The target is a YdhG-like domain-containing protein from Actinomycetes.

Target sequence: MPQKKTDATATALAKIAEWKDPYREIGERIHRVILDAVPELAPKMYYGAPGYAIGGQPPVLIFFRLDDDTFSLGLTEKAHHEVEEGSPHRLMQAAWVLTGIDDATEARIAEIVRRAVR

Starting nanobody (VHH), numbered sequentially along the chain: QVQLQESGGGLVQPGGSLRLSCAASGRIFGRINTSWFRQAPGKEREFVAVALWRSGTTFYADSVQGRFTVSRDDAKNTVYLQMNSLKPEDTAVYYCAIRADGDPDYDYTYWGQGTQVTVSA

Predicted starting complex, target first:
Amino acid sequence: MPQKKTDATATALAKIAEWKDPYREIGERIHRVILDAVPELAPKMYYGAPGYAIGGQPPVLIFFRLDDDTFSLGLTEKAHHEVEEGSPHRLMQAAWVLTGIDDATEARIAEIVRRAVR
Amino acid sequence: QVQLQESGGGLVQPGGSLRLSCAASGRIFGRINTSWFRQAPGKEREFVAVALWRSGTTFYADSVQGRFTVSRDDAKNTVYLQMNSLKPEDTAVYYCAIRADGDPDYDYTYWGQGTQVTVSA
Repeated sequence: MPQKKTDATATALAKIAEWKDPYREIGERIHRVILDAVPELAPKMYYGAPGYAIGGQPPVLIFFRLDDDTFSLGLTEKAHHEVEEGSPHRLMQAAWVLTGIDDATEARIAEIVRRAVR
Repeated sequence: QVQLQESGGGLVQPGGSLRLSCAASGRIFGRINTSWFRQAPGKEREFVAVALWRSGTTFYADSVQGRFTVSRDDAKNTVYLQMNSLKPEDTAVYYCAIRADGDPDYDYTYWGQGTQVTVSA
């Protein structure tokens, strides 16, 4: 029997494990937040970074990556995008740079990912 | 408060069909994503299907694509999973889940208690 395709989850977690703290902890917490907020998502690597897709099947909708000590969370063009309520401008935010992780940040990320999967 | 009740499970022969129902109590129908998951003994719960409310798009796990169909009846507050061409590998407890999108205070996923589907000769 071929191995069950848990390889994508293991691959994402292994990538996060390569990062030094505090980025490893940030990645681990965001991984949990995404999957708890939107249970239909599952890991699917996105250009070498942890990504998340419905059922783990393309297209990838959400990803995060660490580049030269810059940790970012992003939405792909395949995610649902909408202007924030009450916004005075026409921009739809699709990327965030993080400097740390706390309960308020987790709550905001959960809201972002729930809206991305509409 | 929402409560979900799955029904329609049972014992069926390979190649057979079942329709699972997930009846929701409470007043949450409308802007909700509805999904089905399953868990076989000794295995992790896995995604089966989802219907997205905004886009109207449905997605299926590769293992059930073409055999299972999600639908809903808003008048009855009920979600369905039509399962055709059943295989022994489909044996599992099936759970429905409803995600109340846009709830101002909480991230809510409401889970049912599960209904057993057994596919054996």

All structures and binding changes described here are computational predictions, not experimental observations.

The first candidate carries D107F, in the binder's CDR3, and the modelled interface improves. D107 forms a salt bridge with target R114, whereas F107 packs against that arginine and hydrogen-bonds to it through the binder backbone. Elsewhere, binder N33 loses its hydrogen bond to the backbone of target V117. An aromatic ring can lie along an arginine's aliphatic stem or flat guanidinium group, which may be worth more than a charge pair competing with water. This candidate becomes the parent sequence.

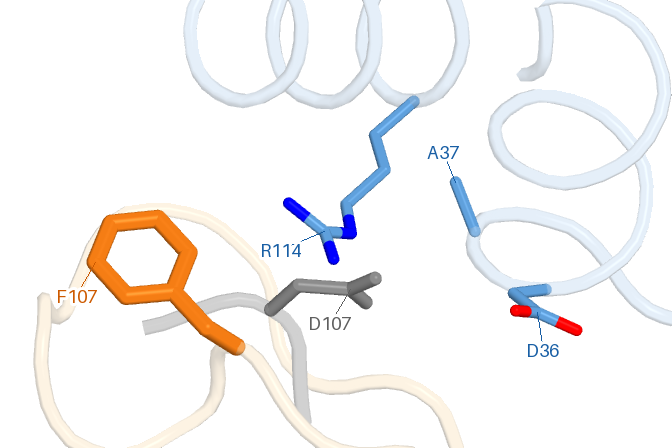
D107F is shown with target D36, A37 and R114, with the old side chain in gray, the new one in orange and target residues in blue. Only one of the repeated predictions is pictured each time, with dashes for its possible hydrogen bonds; some don't hold up in repeat predictions, and the text doesn't count them.

With D105G, also in CDR3, the modelled interface deteriorates. Neither aspartate nor glycine keeps a consistent contact with the target here. Binder N33 regains its bond to target V117, while binder V50 stops packing against target E40. Glycine may make the loop too flexible, although the contacts do not establish a cause. The parent sequence keeps D105.

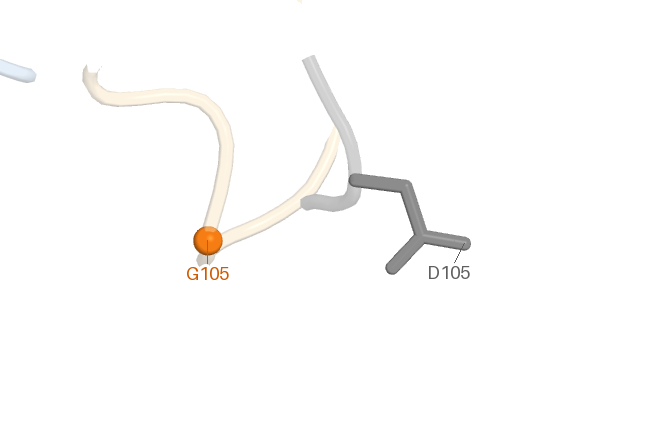
D105G is shown with the old binder laid onto the new pose and no target residue close enough to draw.

F107L makes the modelled interface deteriorate. Where phenylalanine packs against target R114 and makes a backbone hydrogen bond to it, leucine only grazes it. Binder N33 and Y106 gain hydrogen bonds to target V117 and R118, respectively, and binder D62 loses one to target Q57. Since both aspartate and leucine fare worse than phenylalanine, the likely advantage is the broad, flat ring, beyond simple hydrophobicity. F107 stays.

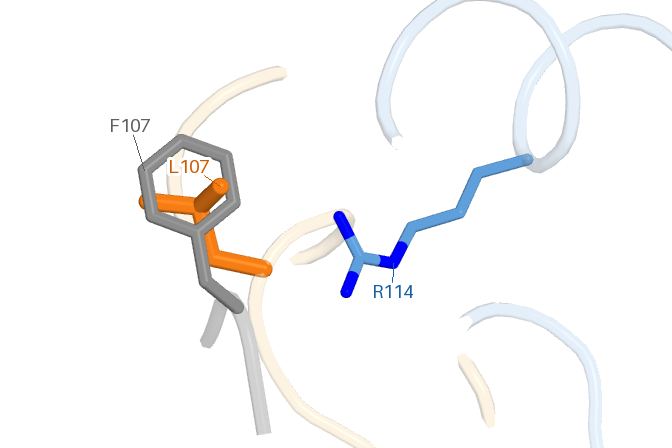
F107L is shown beside target R114.

The next candidate has I32D in CDR1, and its modelled interface deteriorates. Position 32 has no lasting target contact with either side chain, but contacts shift elsewhere. Binder N33 bonds to the target V117 backbone and binder L52 reaches target I54, while binder V50 leaves target E40 and binder D62 loses its hydrogen bonds to target Q57. Putting a charge in place of a hydrophobic side chain may disturb how CDR1 sits against the rest of the nanobody. The substitution is dropped.

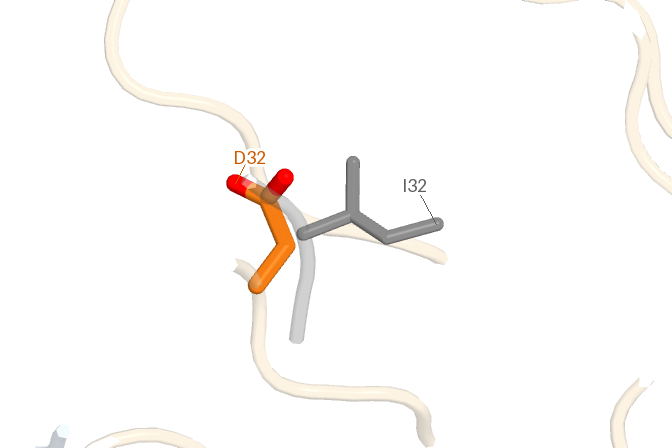
I32D is shown with no target residue near enough to draw.

For N33L, one position along in CDR1, the modelled interface deteriorates sharply. In the parent sequence, N33 only brushes target V117 and R118, yet with leucine no reliable bound arrangement is predicted. Such light contact does not account for so large an effect. Leucine is similar in size but cannot hydrogen-bond, so this spot may need a polar group. N33 is retained.

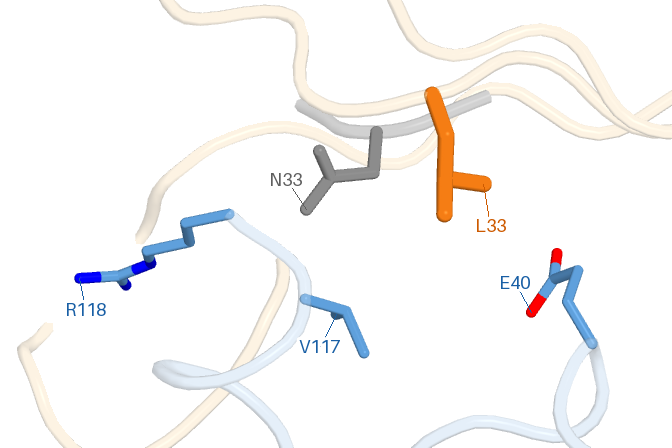
N33L is shown with target E40, V117 and R118.

Y106R, in CDR3, leaves the modelled interface essentially unchanged. Neither the tyrosine nor the arginine engages the target consistently, which fits a position that tolerates quite different chemistry. The neighbouring F107 loses its backbone hydrogen bond to target R114 at no evident cost, suggesting that its packing matters more than that bond. With nothing gained, the parent sequence keeps Y106.

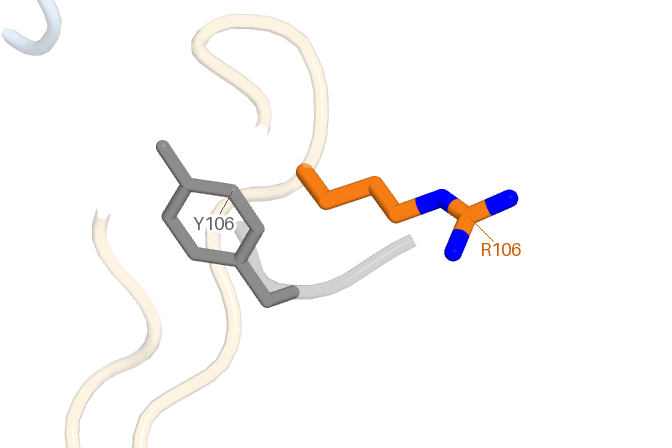
Y106R is shown with no target residue within drawing range.

When CDR2 receives S55D, the modelled interface deteriorates greatly. S55 hydrogen-bonds to the backbone of target R118 through both its own backbone and its side chain, whereas D55 holds no stable target contact. Binder R31 gains a salt bridge with target E82 but also approaches the like-charged R118, and binder N33 bonds to target V117. Binder D62 loses packing and a backbone bond with target Q57, and binder R99 loses its bond to the V117 backbone.

Aspartate might seem a natural partner for an arginine, but the serine binds that residue's backbone. R118 ends the target chain as modelled, so its backbone oxygens probably suit a hydroxyl donor and repel a carboxylate. S55 remains.

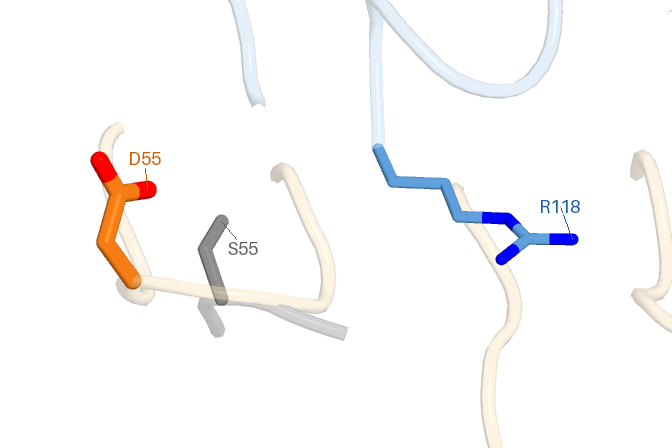
S55D is shown next to target R118.

The modelled interface deteriorates with Y108T in CDR3. Neither residue makes a persistent target contact. Binder R99 loses its hydrogen bond to the target V117 backbone, and binder T109 no longer packs on target P39. New hydrogen bonds from binder N33 to target V117 and from binder S35 to target E40 do not compensate, nor does added packing of F107 against target R115. The tyrosine may support the CDR3 shape that positions its neighbours, and it stays in the parent sequence.

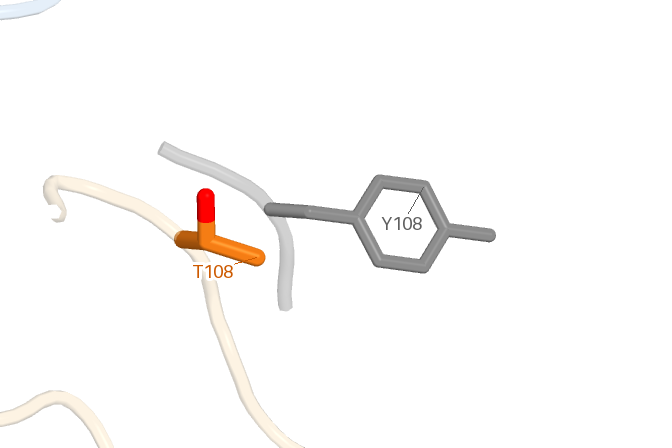
Y108T is shown with no target residue close enough to appear.

S35D, at the end of CDR1, causes a large deterioration of the modelled interface. S35 makes only slight contact with target E40, and the aspartate candidate yields no dependable complex. A carboxylate here would sit close to the target's glutamate, so crowding and charge repulsion are plausible causes. The substitution is discarded.

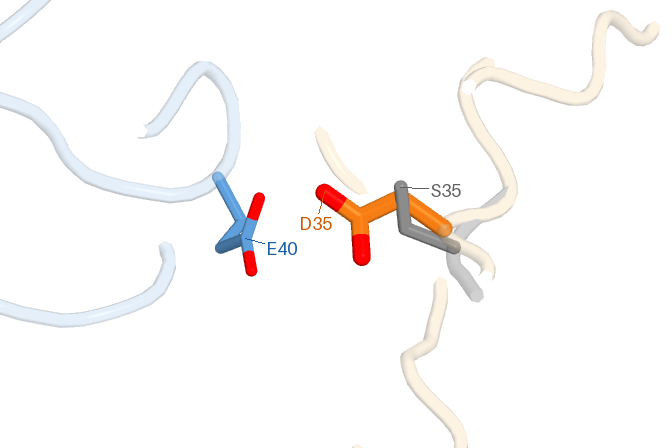
S35D is shown near target E40, with the variant laid onto the earlier design's pose.

At the same position, S35G also makes the modelled interface deteriorate severely. The serine's light touch on target E40 gives way to a candidate that cannot be placed on the target with confidence. Glycine adds neither charge nor bulk, so repulsion cannot explain both results. A small, neutral, polar side chain may be needed beside E40, or serine may stabilize the nanobody's local structure. S35 is kept.

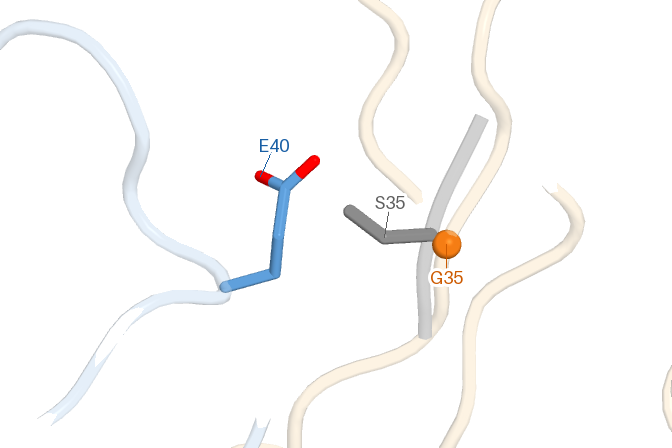
S35G is shown near target E40.

R99I changes the base of CDR3, and the modelled interface deteriorates drastically. R99 packs against target V38, P39 and E40, forms a salt bridge with E40 and hydrogen-bonds to the V117 backbone. With isoleucine, the prediction offers no trustworthy binding mode. Arginine's length and charged tip appear to link the target's E40 loop with the end of its chain, which a short hydrophobic side chain cannot do. The parent sequence retains R99.

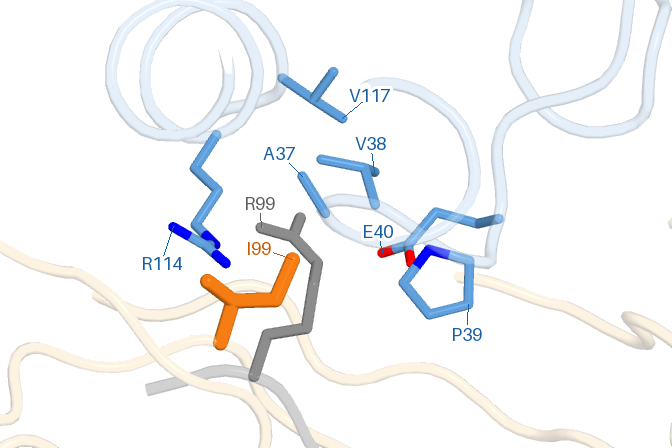
R99I is shown among target A37, V38, P39, E40, R114 and V117.

In the candidate with L52G, in CDR2, the modelled interface deteriorates steeply. L52 rests against target V117 and R118, and with glycine no convincing bound structure emerges. Removing the side chain presumably leaves a gap where leucine covers the valine and the nonpolar part of the arginine, and it may also loosen CDR2. L52 stays.

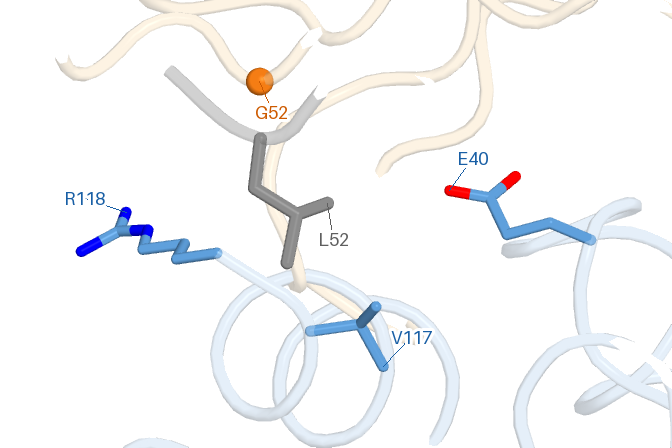
L52G is shown with target E40, V117 and R118, with the variant laid onto the earlier design's pose.

L52M also deteriorates the modelled interface, though less than glycine does. Methionine preserves leucine's packing on target V117 and R118 and extends to target I54. However, binder F47 loses its own contact with I54, and binder D62 loses packing and a backbone hydrogen bond with target Q57. Together, these substitutions suggest that the site needs hydrophobic bulk in leucine's compact shape, with a longer chain unsettling nearby contacts. The parent sequence is unchanged.

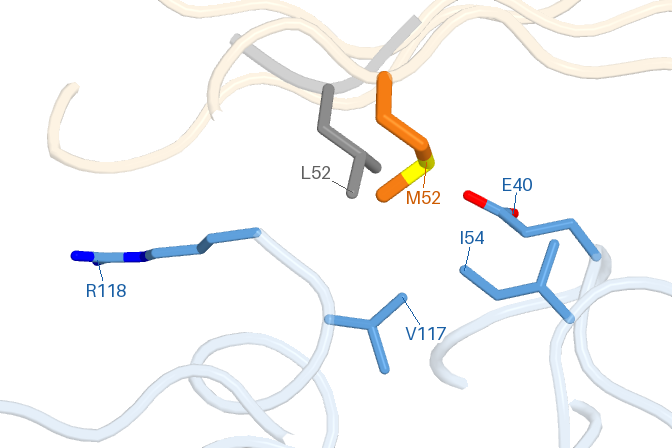
L52M is shown with target E40, I54, V117 and R118.

R99P brings a severe deterioration of the modelled interface. The arginine's packing along target V38 to E40, its salt bridge and its bond to the V117 backbone give way to an uncertain placement of the whole binder. Proline may also strain the loop, but the similar result with isoleucine points to loss of the arginine as the shared cause. R99 is again retained.

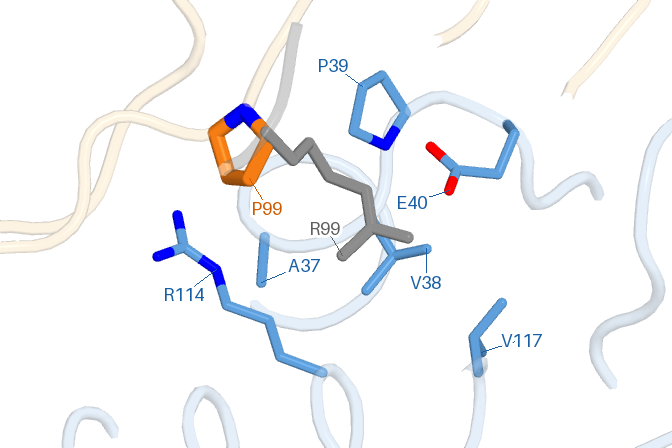
R99P is shown among target A37, V38, P39, E40, R114 and V117.

With F29P in CDR1, the modelled interface improves. Neither phenylalanine nor proline has a sustained target contact, and no contacts change elsewhere, so the contacts do not explain the gain. Proline restricts backbone rotation and may help hold CDR1 in a suitable shape. This candidate, carrying both D107F and F29P, becomes the parent sequence.

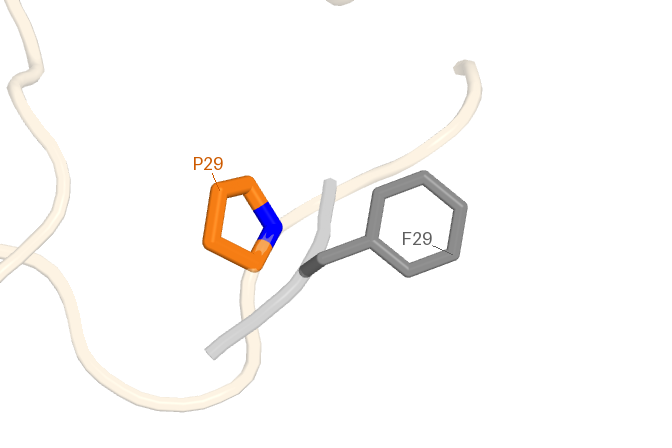
F29P is shown with no target residue near enough to include.

I32D is tried again, now alongside P29, and the modelled interface deteriorates. Position 32 still makes no regular target contact with either residue. Binder N33 gains its bond to the target V117 backbone, and binder R99 packs against target R114, bringing like charges together. That repulsion may contribute, but a penalty in both backgrounds suggests a shared cause, such as a structural role for isoleucine in CDR1. I32 is kept.

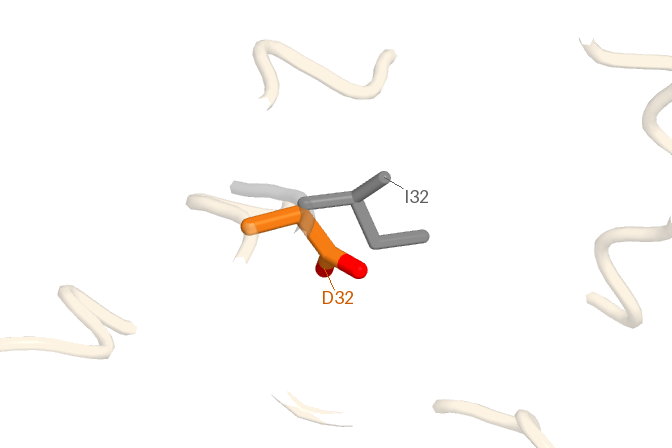
I32D in the P29 background is shown with no target residue close enough to draw.

The best design overall carries F29P and D107F. Its modelled interface improves greatly on that of the starting nanobody, although the predicted arrangement is only moderately confident.

Final sequence: QVQLQESGGGLVQPGGSLRLSCAASGRIPGRINTSWFRQAPGKEREFVAVALWRSGTTFYADSVQGRFTVSRDDAKNTVYLQMNSLKPEDTAVYYCAIRADGDPDYFYTYWGQGTQVTVSA

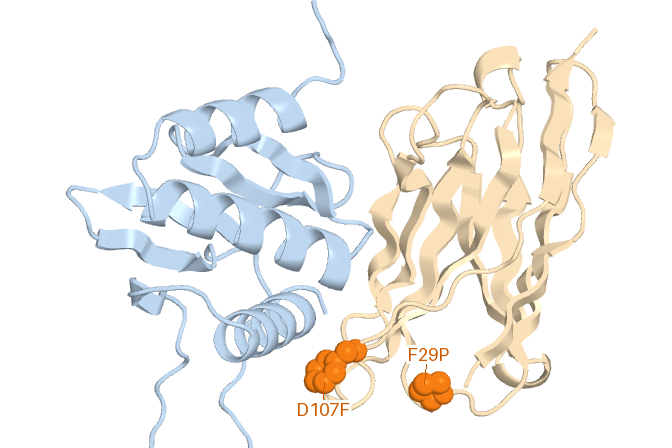
The whole final complex is shown with the target in pale blue, the binder in pale orange and the side chains changed by F29P and D107F as orange spheres.

Against this target, the predictions favor a binder that holds both the V38 to E40 loop and the end of the chain. Binder R99 links these regions, and its long, positive side chain appears essential. Target V117 and R118 suit a compact hydrophobic residue at binder position 52 and a small hydrogen-bond donor at 55. At binder position 107, an aromatic ring against target R114 is preferred to either aspartate or leucine.

Other contacts in the final model are untested by substitution. Binder F37, F47, V50, F59, T109 and W111 together cover target P39, E40, I54 and G55, while binder Y60 and D62 hydrogen-bond to target Q57. Binder D101 forms a salt bridge with target R118, and binder R54 forms one with target E82 while packing on H80 and R118.

The predictions also favor keeping the binder's small polar N33 and S35, along with P29, I32, D105 and Y108, which may shape the loops without steadily touching the target. They argue against acidic side chains beside target E40 or the R118 backbone, against glycine at binder positions 35, 52 and 105, and against lengthening position 52. An added contact is not enough by itself, since the hydrogen bond from binder N33 to target V117 returns repeatedly in candidates predicted to bind less well.